# Binding around an exposed loop phenylalanine on NrdH-redoxin

The most distinctive feature of this site is a phenylalanine on a surface loop of the target, the NrdH-redoxin from Bacillales. Its aromatic ring lies among small polar residues, close to a patch of aliphatic side chains and not far from the cysteine pair typical of redoxins. The binder is a small protein of 68 residues. Structures and binding outcomes alike are computed from modelled complexes of target and binder; nothing here is measured.

Target sequence: MHKIILYTQPDCPPCEYSKLFLQEHGFDFEIKDIQKDPIAKKELIKKYQSFSTPTFIIDDSVIYGFDLEKITTALNIEV

Starting binder sequence: SEKERALLENKQKMKNMHFIPEDDDPEIYERSQERKLELVEEMVREGKDKEIDLNQVYKKAVEEVKNQ

Backbone model:
């Protein structure tokens, strides 16, 4: 079972694709909206050095953007 | 060509990323997005495409635009 955190923001089409992808493959995940949650925004930038959304935290992996190859590798699935 | 492929790959990666606006200034954000693309094109032309980190390129673009 994977621990998954997805950083998002409003008006972010790849964020919507990311939510749909995780839901369609049956994964549980936590959403952190950086516009609603300033602490999440600081975490994203300072802890993960990310200046974009979506950003996936999958177990110990940090993945920038909807990068299907890296995401499926981290989830140990094939699509 | 190899350079055309590298540019296409980075443009596709950018479509899957939504960059964070700095300081809630839409003009700086728009100019930074343009400058980011220019920096990517320059790095590809210089043969530095294997070292492109789009997060850092965007950060640099914002800094440059703010200093103009």
């Amino acid at each position: 079972m994977h621990k998954i955190i997805l950083y998002t923001q409003p008006d972010c089409p790849p964020c919507e694709y990311s939510k749909l992808f995780l839901q369609e493959h049956g994964f549980d995940f936590e959403i952190k909206d950086i516009q609603k949650d300033p602490i999440a925004k600081k975490e994203l930038i300072k802890k993960y050095q990310s200046f974009s959304t979506p950003t996936f935290i999958i177990d110990d992996s940090v993945i920038y953007g909807f990068d299907l190859e890296k995401i499926t590798t981290a989830l140990n699935i094939e699509v | 060509s190899e350079k055309e492929r590298a540019l296409l790959e980075n443009k596709q990666k950018m479509k899957n990323m939504h960059f964070i606006p700095e300081d809630d200034d839409p003009e700086i954000y728009e100019r930074s997005q343009e400058r980011k693309l220019e920096l990517v094109e320059e790095m590809v032309r210089e043969g530095k495409d294997k070292e492109i980190d789009l997060n850092q390129v965007y950060k640099k673009a914002v800094e440059e635009v703010k200093n103009q």

## The two surfaces at the start

The phenylalanine is F51 of the target. Around it lie the target's S50 and S52, with I34, L44 and I45 forming the aliphatic patch. Q9 and C12 are on one side, and Y64, G65 and F66 on another.

The binder approaches with two elements. The first runs from N16, in helix 1, through the loop residues M17, H18, F19 and I20. N16 pairs backbone to backbone with F66, H18 does the same with T53, and I20 with F51. The second is helix 3, where N55, Y58 and K59 all lie against F51.

Each mutant below is compared with the parent, meaning the best design so far. A mutant that is predicted to do better becomes the next parent.

## The loop from N16 to I20

The first mutant carries M17S and I20L. Its computed binding goes down sharply, and the parent stays. In the parent, M17 covers the target's S52, while I20 packs against I34, F51 and S52. The model finds no reliable placement for the mutant, so no new contacts can be read. Serine is shorter and more polar than methionine, which may cost cover over S52, but the effect of I20L cannot be separated from it.

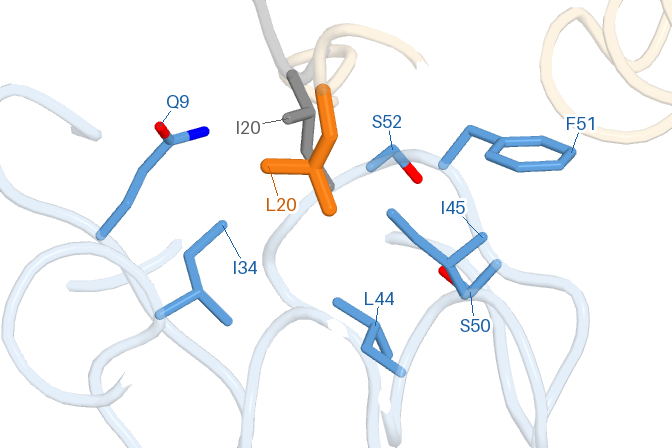
Close-up of I20L, with the old side chain gray, the new one orange and target residues in blue, including I34, F51 and S52. These views use one predicted model apiece and draw its polar contacts as dashes; some don't hold up in repeat predictions, and the text doesn't count them.

The next mutant combines N16R and H18T. It is strongly disfavored by the calculation, so the parent is kept. N16 normally rests on the target's F66, and H18 packs on Q9 and C12 while its backbone bonds to Q9 and T53. The mutant has no dependable pose to compare with this. Both mutations alter size and polarity where the parent fits closely, a plausible source of trouble, though the pair does not show which matters more.

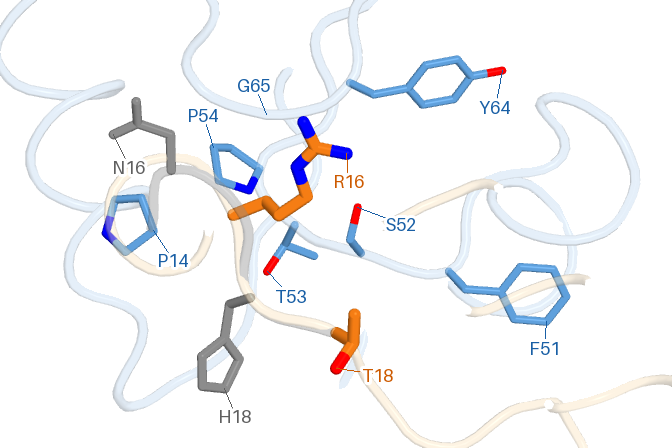
Close-up of N16R and H18T near the target's T53, P54, Y64 and G65.

M17K and Y58L are tried together. Predicted affinity decreases by a large margin, and the parent is unchanged. M17 lies over S52, and Y58, on helix 3, lies against F51. Neither contact can be traced in the mutant, whose position on the target is unresolved. Lysine brings a charge to a place held by a nonpolar side chain, and leucine removes an aromatic ring from beside F51; either could contribute.

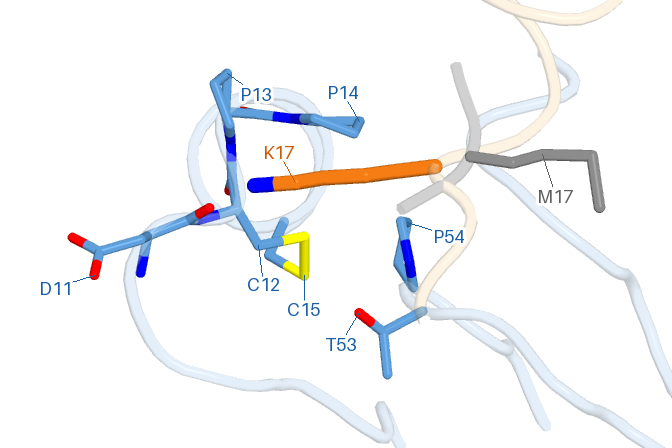
Close-up of M17K, laid onto the parent's pose, near the target's C12, P14, T53 and P54.

## N55 and I20, on either side of F51

N55S is made alone. The mutant is predicted to bind more weakly, and the parent remains. The side chain of N55 hydrogen-bonds to the backbone of F51 and to S52, and also packs on F51 and Y64. Serine keeps both hydrogen bonds and the contact with Y64 but gives up the packing on F51. Elsewhere M17 reaches Y64, Q56 bonds to the backbone of Q49, and K59 bonds to Q49 itself. The likely reason for the loss is serine's smaller size, which leaves F51 less covered.

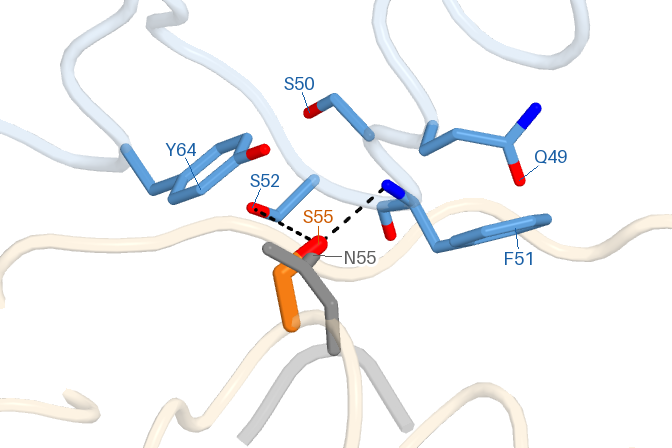
Close-up of N55S near the target's F51, S52 and Y64.

I20M is also made alone. Predicted binding is essentially unchanged, and the parent is retained. Methionine keeps the backbone pairing with F51 and the packing on F51 and I34. It loses S52 but picks up L44 and I45. One nonpolar side chain replaces another in an aliphatic setting, which probably explains why so little changes.

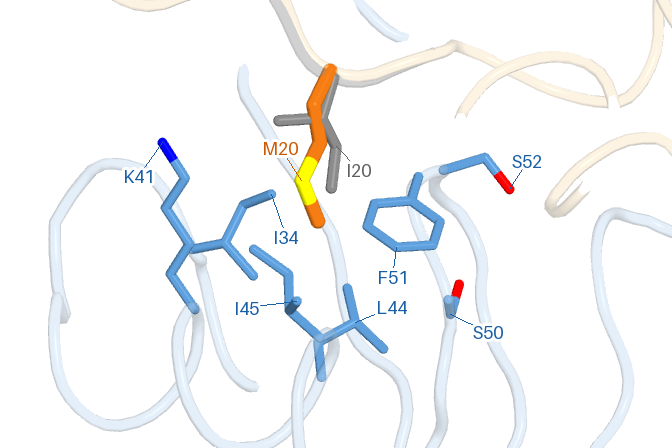
Close-up of I20M near the target's I34, L44, I45 and F51.

F19L and I20L change two neighbors in the loop. Computed binding drops heavily, and the parent stands. F19 packs on the target's S52, next to the contacts of I20 with I34, F51 and S52. No trustworthy arrangement emerges for the mutant. Leucine has no aromatic ring to offer at position 19, which may matter, but I20L is present too and the two cannot be told apart.

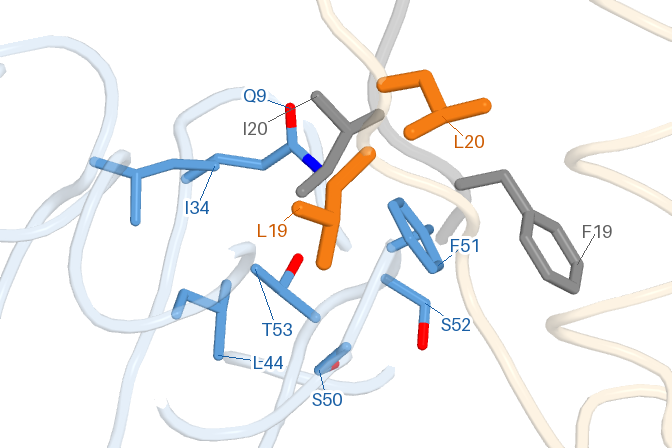
Close-up of F19L and I20L, laid onto the parent's pose, near the target's I34, F51, S52 and T53.

## Helix 1 and the start of the loop

K15M is paired with M17L. The calculation disfavors the mutant, though less severely than the one before, and the parent is kept. At position 15 both lysine and methionine only graze the target's P14. L17 still covers S52 and adds G65, while the backbone of P21 gains a hydrogen bond to K41. On paper the contacts are preserved or extended, so they do not explain the loss.

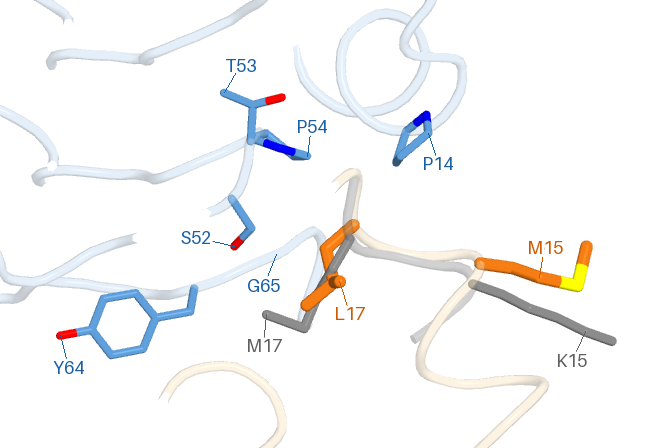
Close-up of K15M and M17L near the target's P14, S52, Y64 and G65.

F19Y comes with Y58A. The mutant is predicted to bind far more weakly, leaving the parent in place. F19 sits on S52 and Y58 on F51, and neither interaction can be followed because the mutant's pose is uncertain. Alanine takes away the whole aromatic ring next to F51, a reasonable suspect, while the added hydroxyl at position 19 cannot be judged separately.

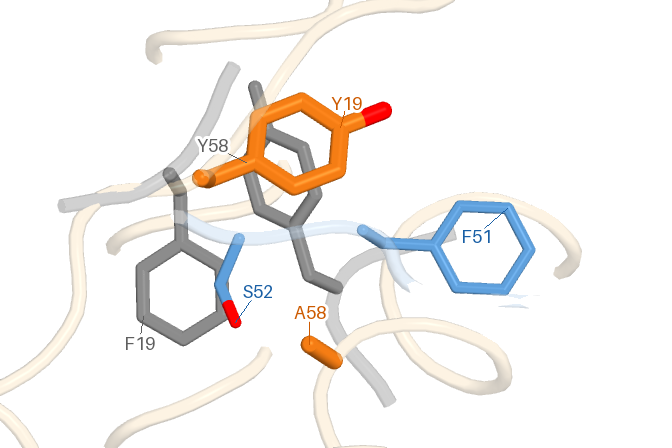
Close-up of F19Y and Y58A near the target's F51 and S52.

N16S is combined with K59M. Predicted affinity falls steeply, and the parent carries on. N16 rests on F66 and pairs with its backbone, while K59 lies along F51 from helix 3. The model does not place the mutant with any confidence. Serine leaves less side chain to rest on F66, which may weaken that end of the interface, but K59M could also be involved.

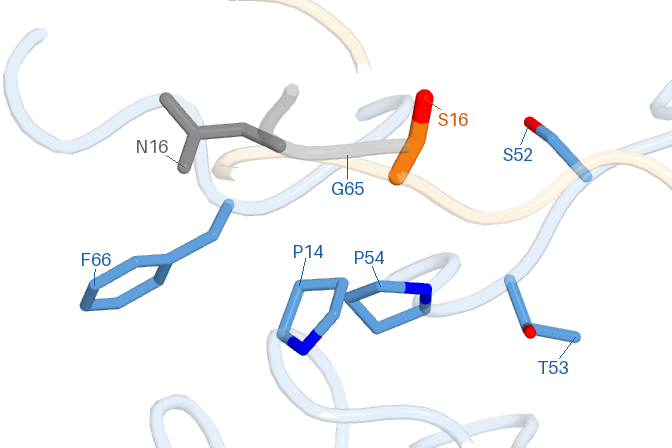
Close-up of N16S near the target's P54, G65 and F66.

M17F and F19Y enlarge two loop side chains. Computed binding is much reduced, and the parent remains. This time the contacts are visible: F17 covers S52 and extends to Y64 and G65, and Y19 still packs on S52. Nothing in that list accounts for so large a loss, and the pair leaves open which mutation is responsible.

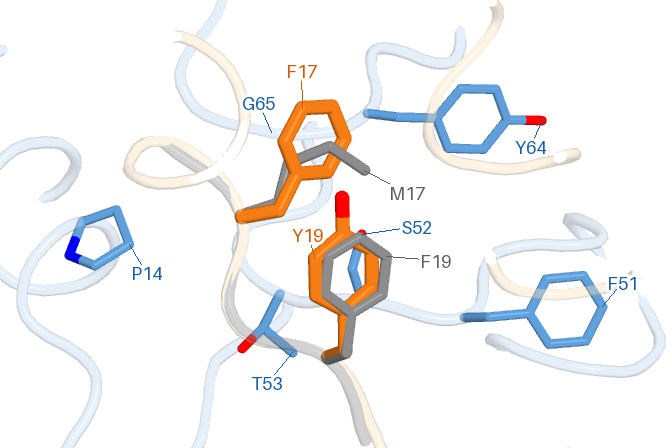
Close-up of M17F and F19Y near the target's S52, Y64 and G65.

## The loop and helix 3 together

F19G is joined by N55H. The result is strongly disfavored by the calculation, and the parent stays. F19 supplies packing on S52, and N55 supplies hydrogen bonds to S52 and the backbone of F51 along with packing on F51 and Y64. The mutant's placement is too uncertain to show what survives. Glycine has no side chain to cover S52, which probably hurts, though histidine at 55 may add to the damage.

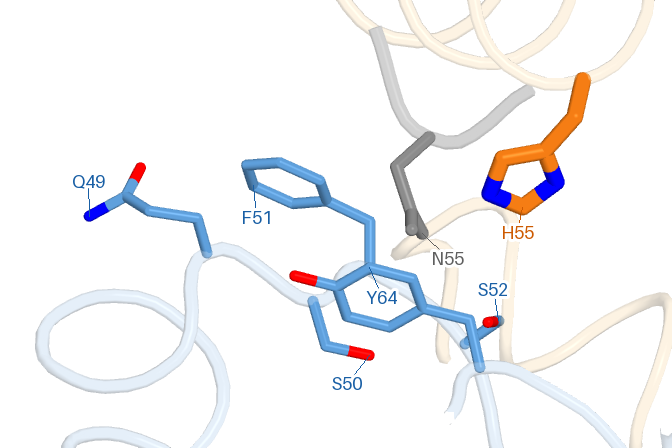
Close-up of N55H, laid onto the parent's pose, near the target's Q49, F51, S52 and Y64.

I20L appears again, now with P21E. Predicted binding is again greatly reduced, and the parent is unchanged. I20 packs on I34, F51 and S52, whereas P21 only brushes the target's Q9 and K41. No settled pose is available for the mutant. Glutamate puts a charge beside a nonpolar stretch of the binder's loop, a possible cost, but I20L has not been seen on its own.

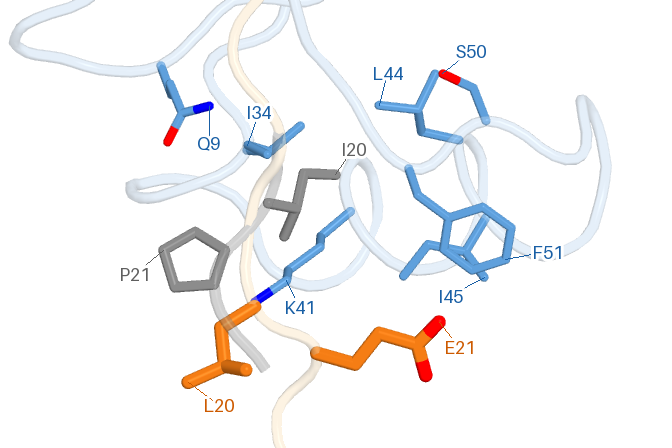
Close-up of I20L and P21E near the target's Q9, I34, K41 and F51.

H18L and N55P alter both binding elements. The mutant is predicted to bind far less tightly, so the parent is kept. H18 packs on Q9 and C12 and N55 bonds around F51 and S52; the model gives no firm picture of either site after mutation. Proline's side chain cannot form the hydrogen bonds that asparagine makes, which is a likely part of the loss, with the share due to H18L unknown.

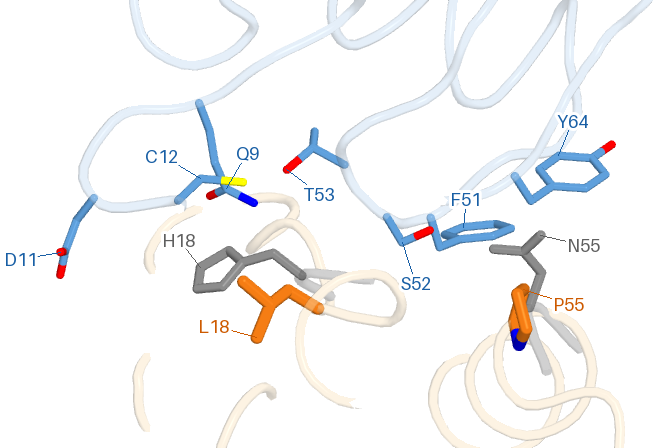
Close-up of H18L and N55P near the target's Q9, C12, F51 and S52.

## Position 22 and its surroundings

L8K and E22L are made together. Predicted binding is improved, and this mutant becomes the new parent. Position 8, in helix 1, has no lasting contact with the target before or after. E22, in the loop just past I20, has none either, but L22 packs on F51. A nonpolar side chain plausibly suits the phenylalanine better than a charged one. The visible gain is at position 22, yet L8K is never tested apart from it, so the credit stays shared.

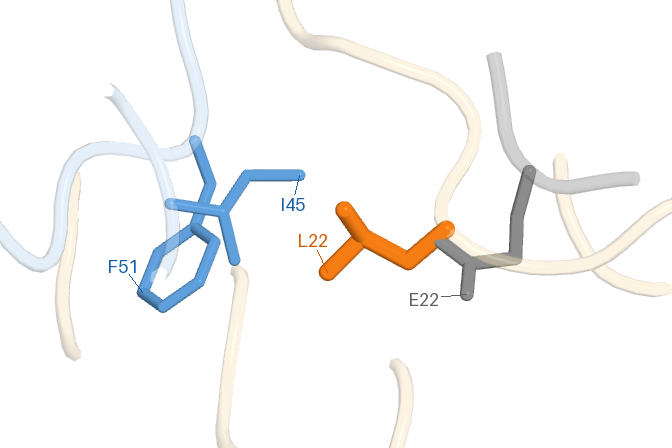
Close-up of E22L near the target's I45 and F51.

L22F and D53Y are tested on the new parent. Computed binding goes down by a wide margin, and the parent holds. L22 packs on F51, while D53, in the loop before helix 3, does not touch the target. The mutant yields no reliable pose. Both mutations introduce bulky aromatic side chains, so crowding is a fair guess, without a way to say where.

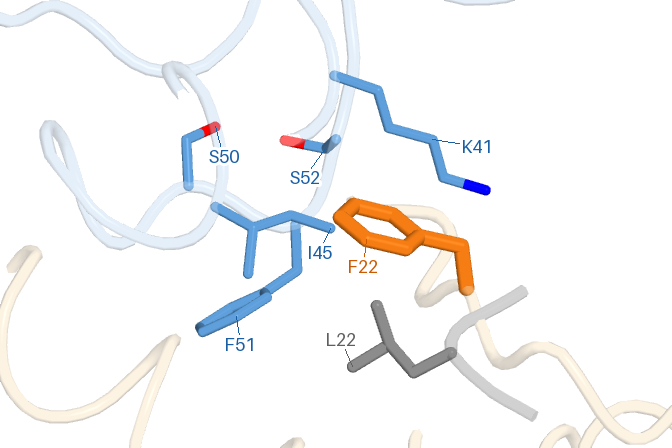
Close-up of L22F, laid onto the parent's pose, near the target's K41, I45, F51 and S52.

L22I is paired with Y58W. The mutant is predicted to bind more weakly, and the parent remains. I22 packs on I34, I45, F51 and S52 and pairs with the backbone of F51, much as I20 does in the parent. On helix 3, though, W58 rests on Y64 instead of F51, and N55 no longer packs on F51. Losing helix 3's nonpolar cover over F51 may outweigh what the loop gains.

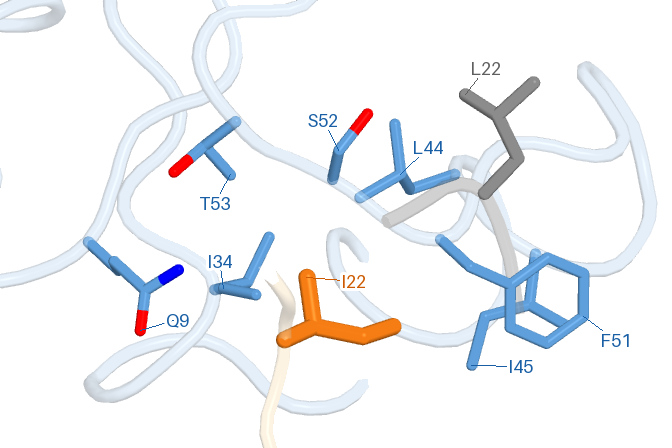
Close-up of L22I, with the old binder laid onto the new pose, near the target's I34, I45, F51 and S52.

## The approach to helix 3

D53N is made alone. Predicted affinity increases, and the mutant becomes the parent. Position 53 touches nothing on the target with either side chain. Nearby, N55 gains a hydrogen bond to the backbone of S52 and gives up its packing on Y64. Asparagine is close to aspartate in size but uncharged, which may ease the setting of N55; the contacts alone do not prove it.

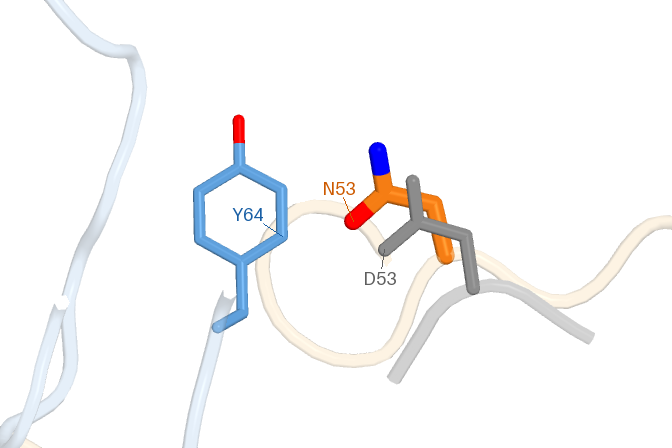
Close-up of D53N, with the target's Y64 drawn.

K59E reverses a charge on helix 3. Predicted binding is about the same, so the parent is retained. Lysine and glutamate both pack on F51. Since the contact survives the switch, the sign of the charge probably matters little here.

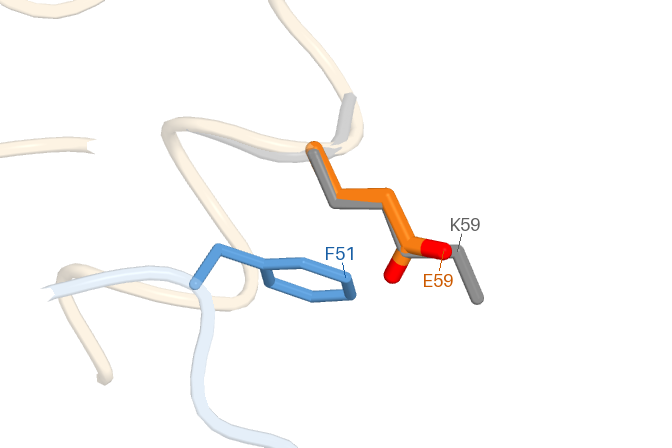
Close-up of K59E near the target's F51.

N16Q and I20A are made together. Computed binding is far weaker, and the parent stays. The binder shifts on the target. Q16 merely skims F66, and A20 loses I34 and F51, keeping only marginal contact with Q9, C12 and S52. Alanine is probably too small to fill the place of isoleucine, though N16Q may contribute to the shift.

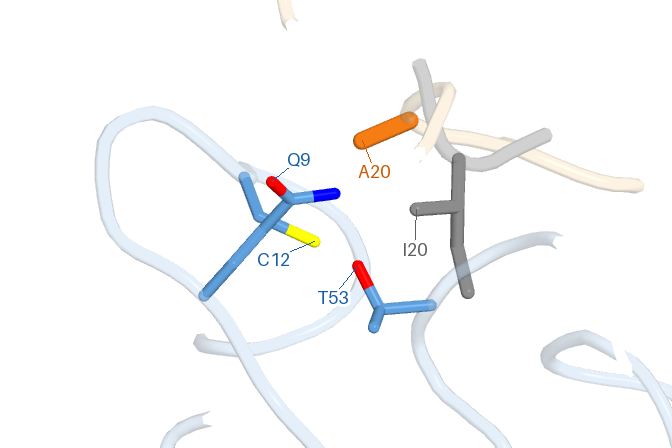
Close-up of I20A, with the old binder laid onto the new pose, near the target's Q9, C12 and T53.

## The best design and its interface

The best design overall is the current parent, which carries L8K, E22L and D53N. It is predicted to bind far more tightly than the starting binder, and its modelled interface is confident. The original loop contacts remain, L22 adds packing on F51, and N55 bonds to S52 and to the backbones of F51 and S52.

Final binder sequence: SEKERALKENKQKMKNMHFIPLDDDPEIYERSQERKLELVEEMVREGKDKEINLNQVYKKAVEEVKNQ

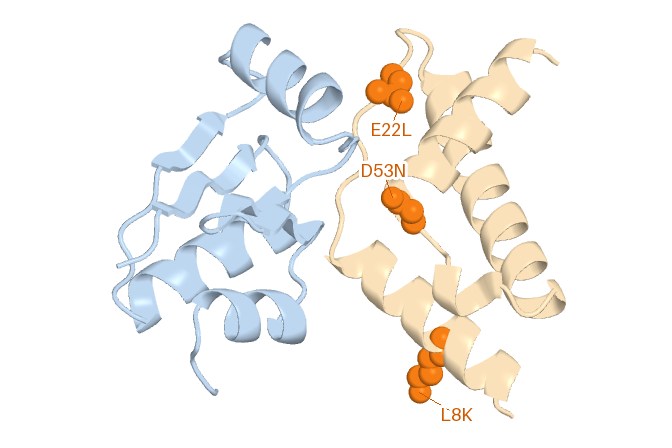
The whole final complex, with the target pale blue, the binder pale orange and the side chains that differ from the start shown as orange spheres.

## What this target wants from a binder

The predictions favor a binder that surrounds F51 from two sides, with a nonpolar loop and a helix that combines packing with hydrogen bonds.

At position 20, the loop needs a nonpolar side chain long enough to reach the aliphatic patch around I34. Isoleucine and methionine serve about equally. Alanine and leucine appear only in mutants that lose heavily, always with another mutation, so they are best treated with caution. At position 22, leucine against F51 accompanies a predicted gain, while phenylalanine and isoleucine there have fared worse in combination with other changes.

On helix 3, asparagine at 55 is the best supported choice, since even serine, tested alone, costs predicted affinity. Tyrosine at 58 is worth keeping: leucine, alanine and tryptophan all occur in weaker mutants, though never alone. Position 59 tolerates either charge. At position 53, next to the helix but off the target, asparagine is preferred to aspartate.

From N16 to F19, every change tried comes with a predicted loss, but always alongside a second mutation. The cautious reading is to keep N16 by F66, M17 and F19 over S52, and H18 by Q9 and C12. At position 17, being nonpolar is not sufficient, because leucine and phenylalanine also appear in weaker mutants. What to avoid, then, is trimming the side chains that cover F51, or altering this close-fitting loop in several places at once.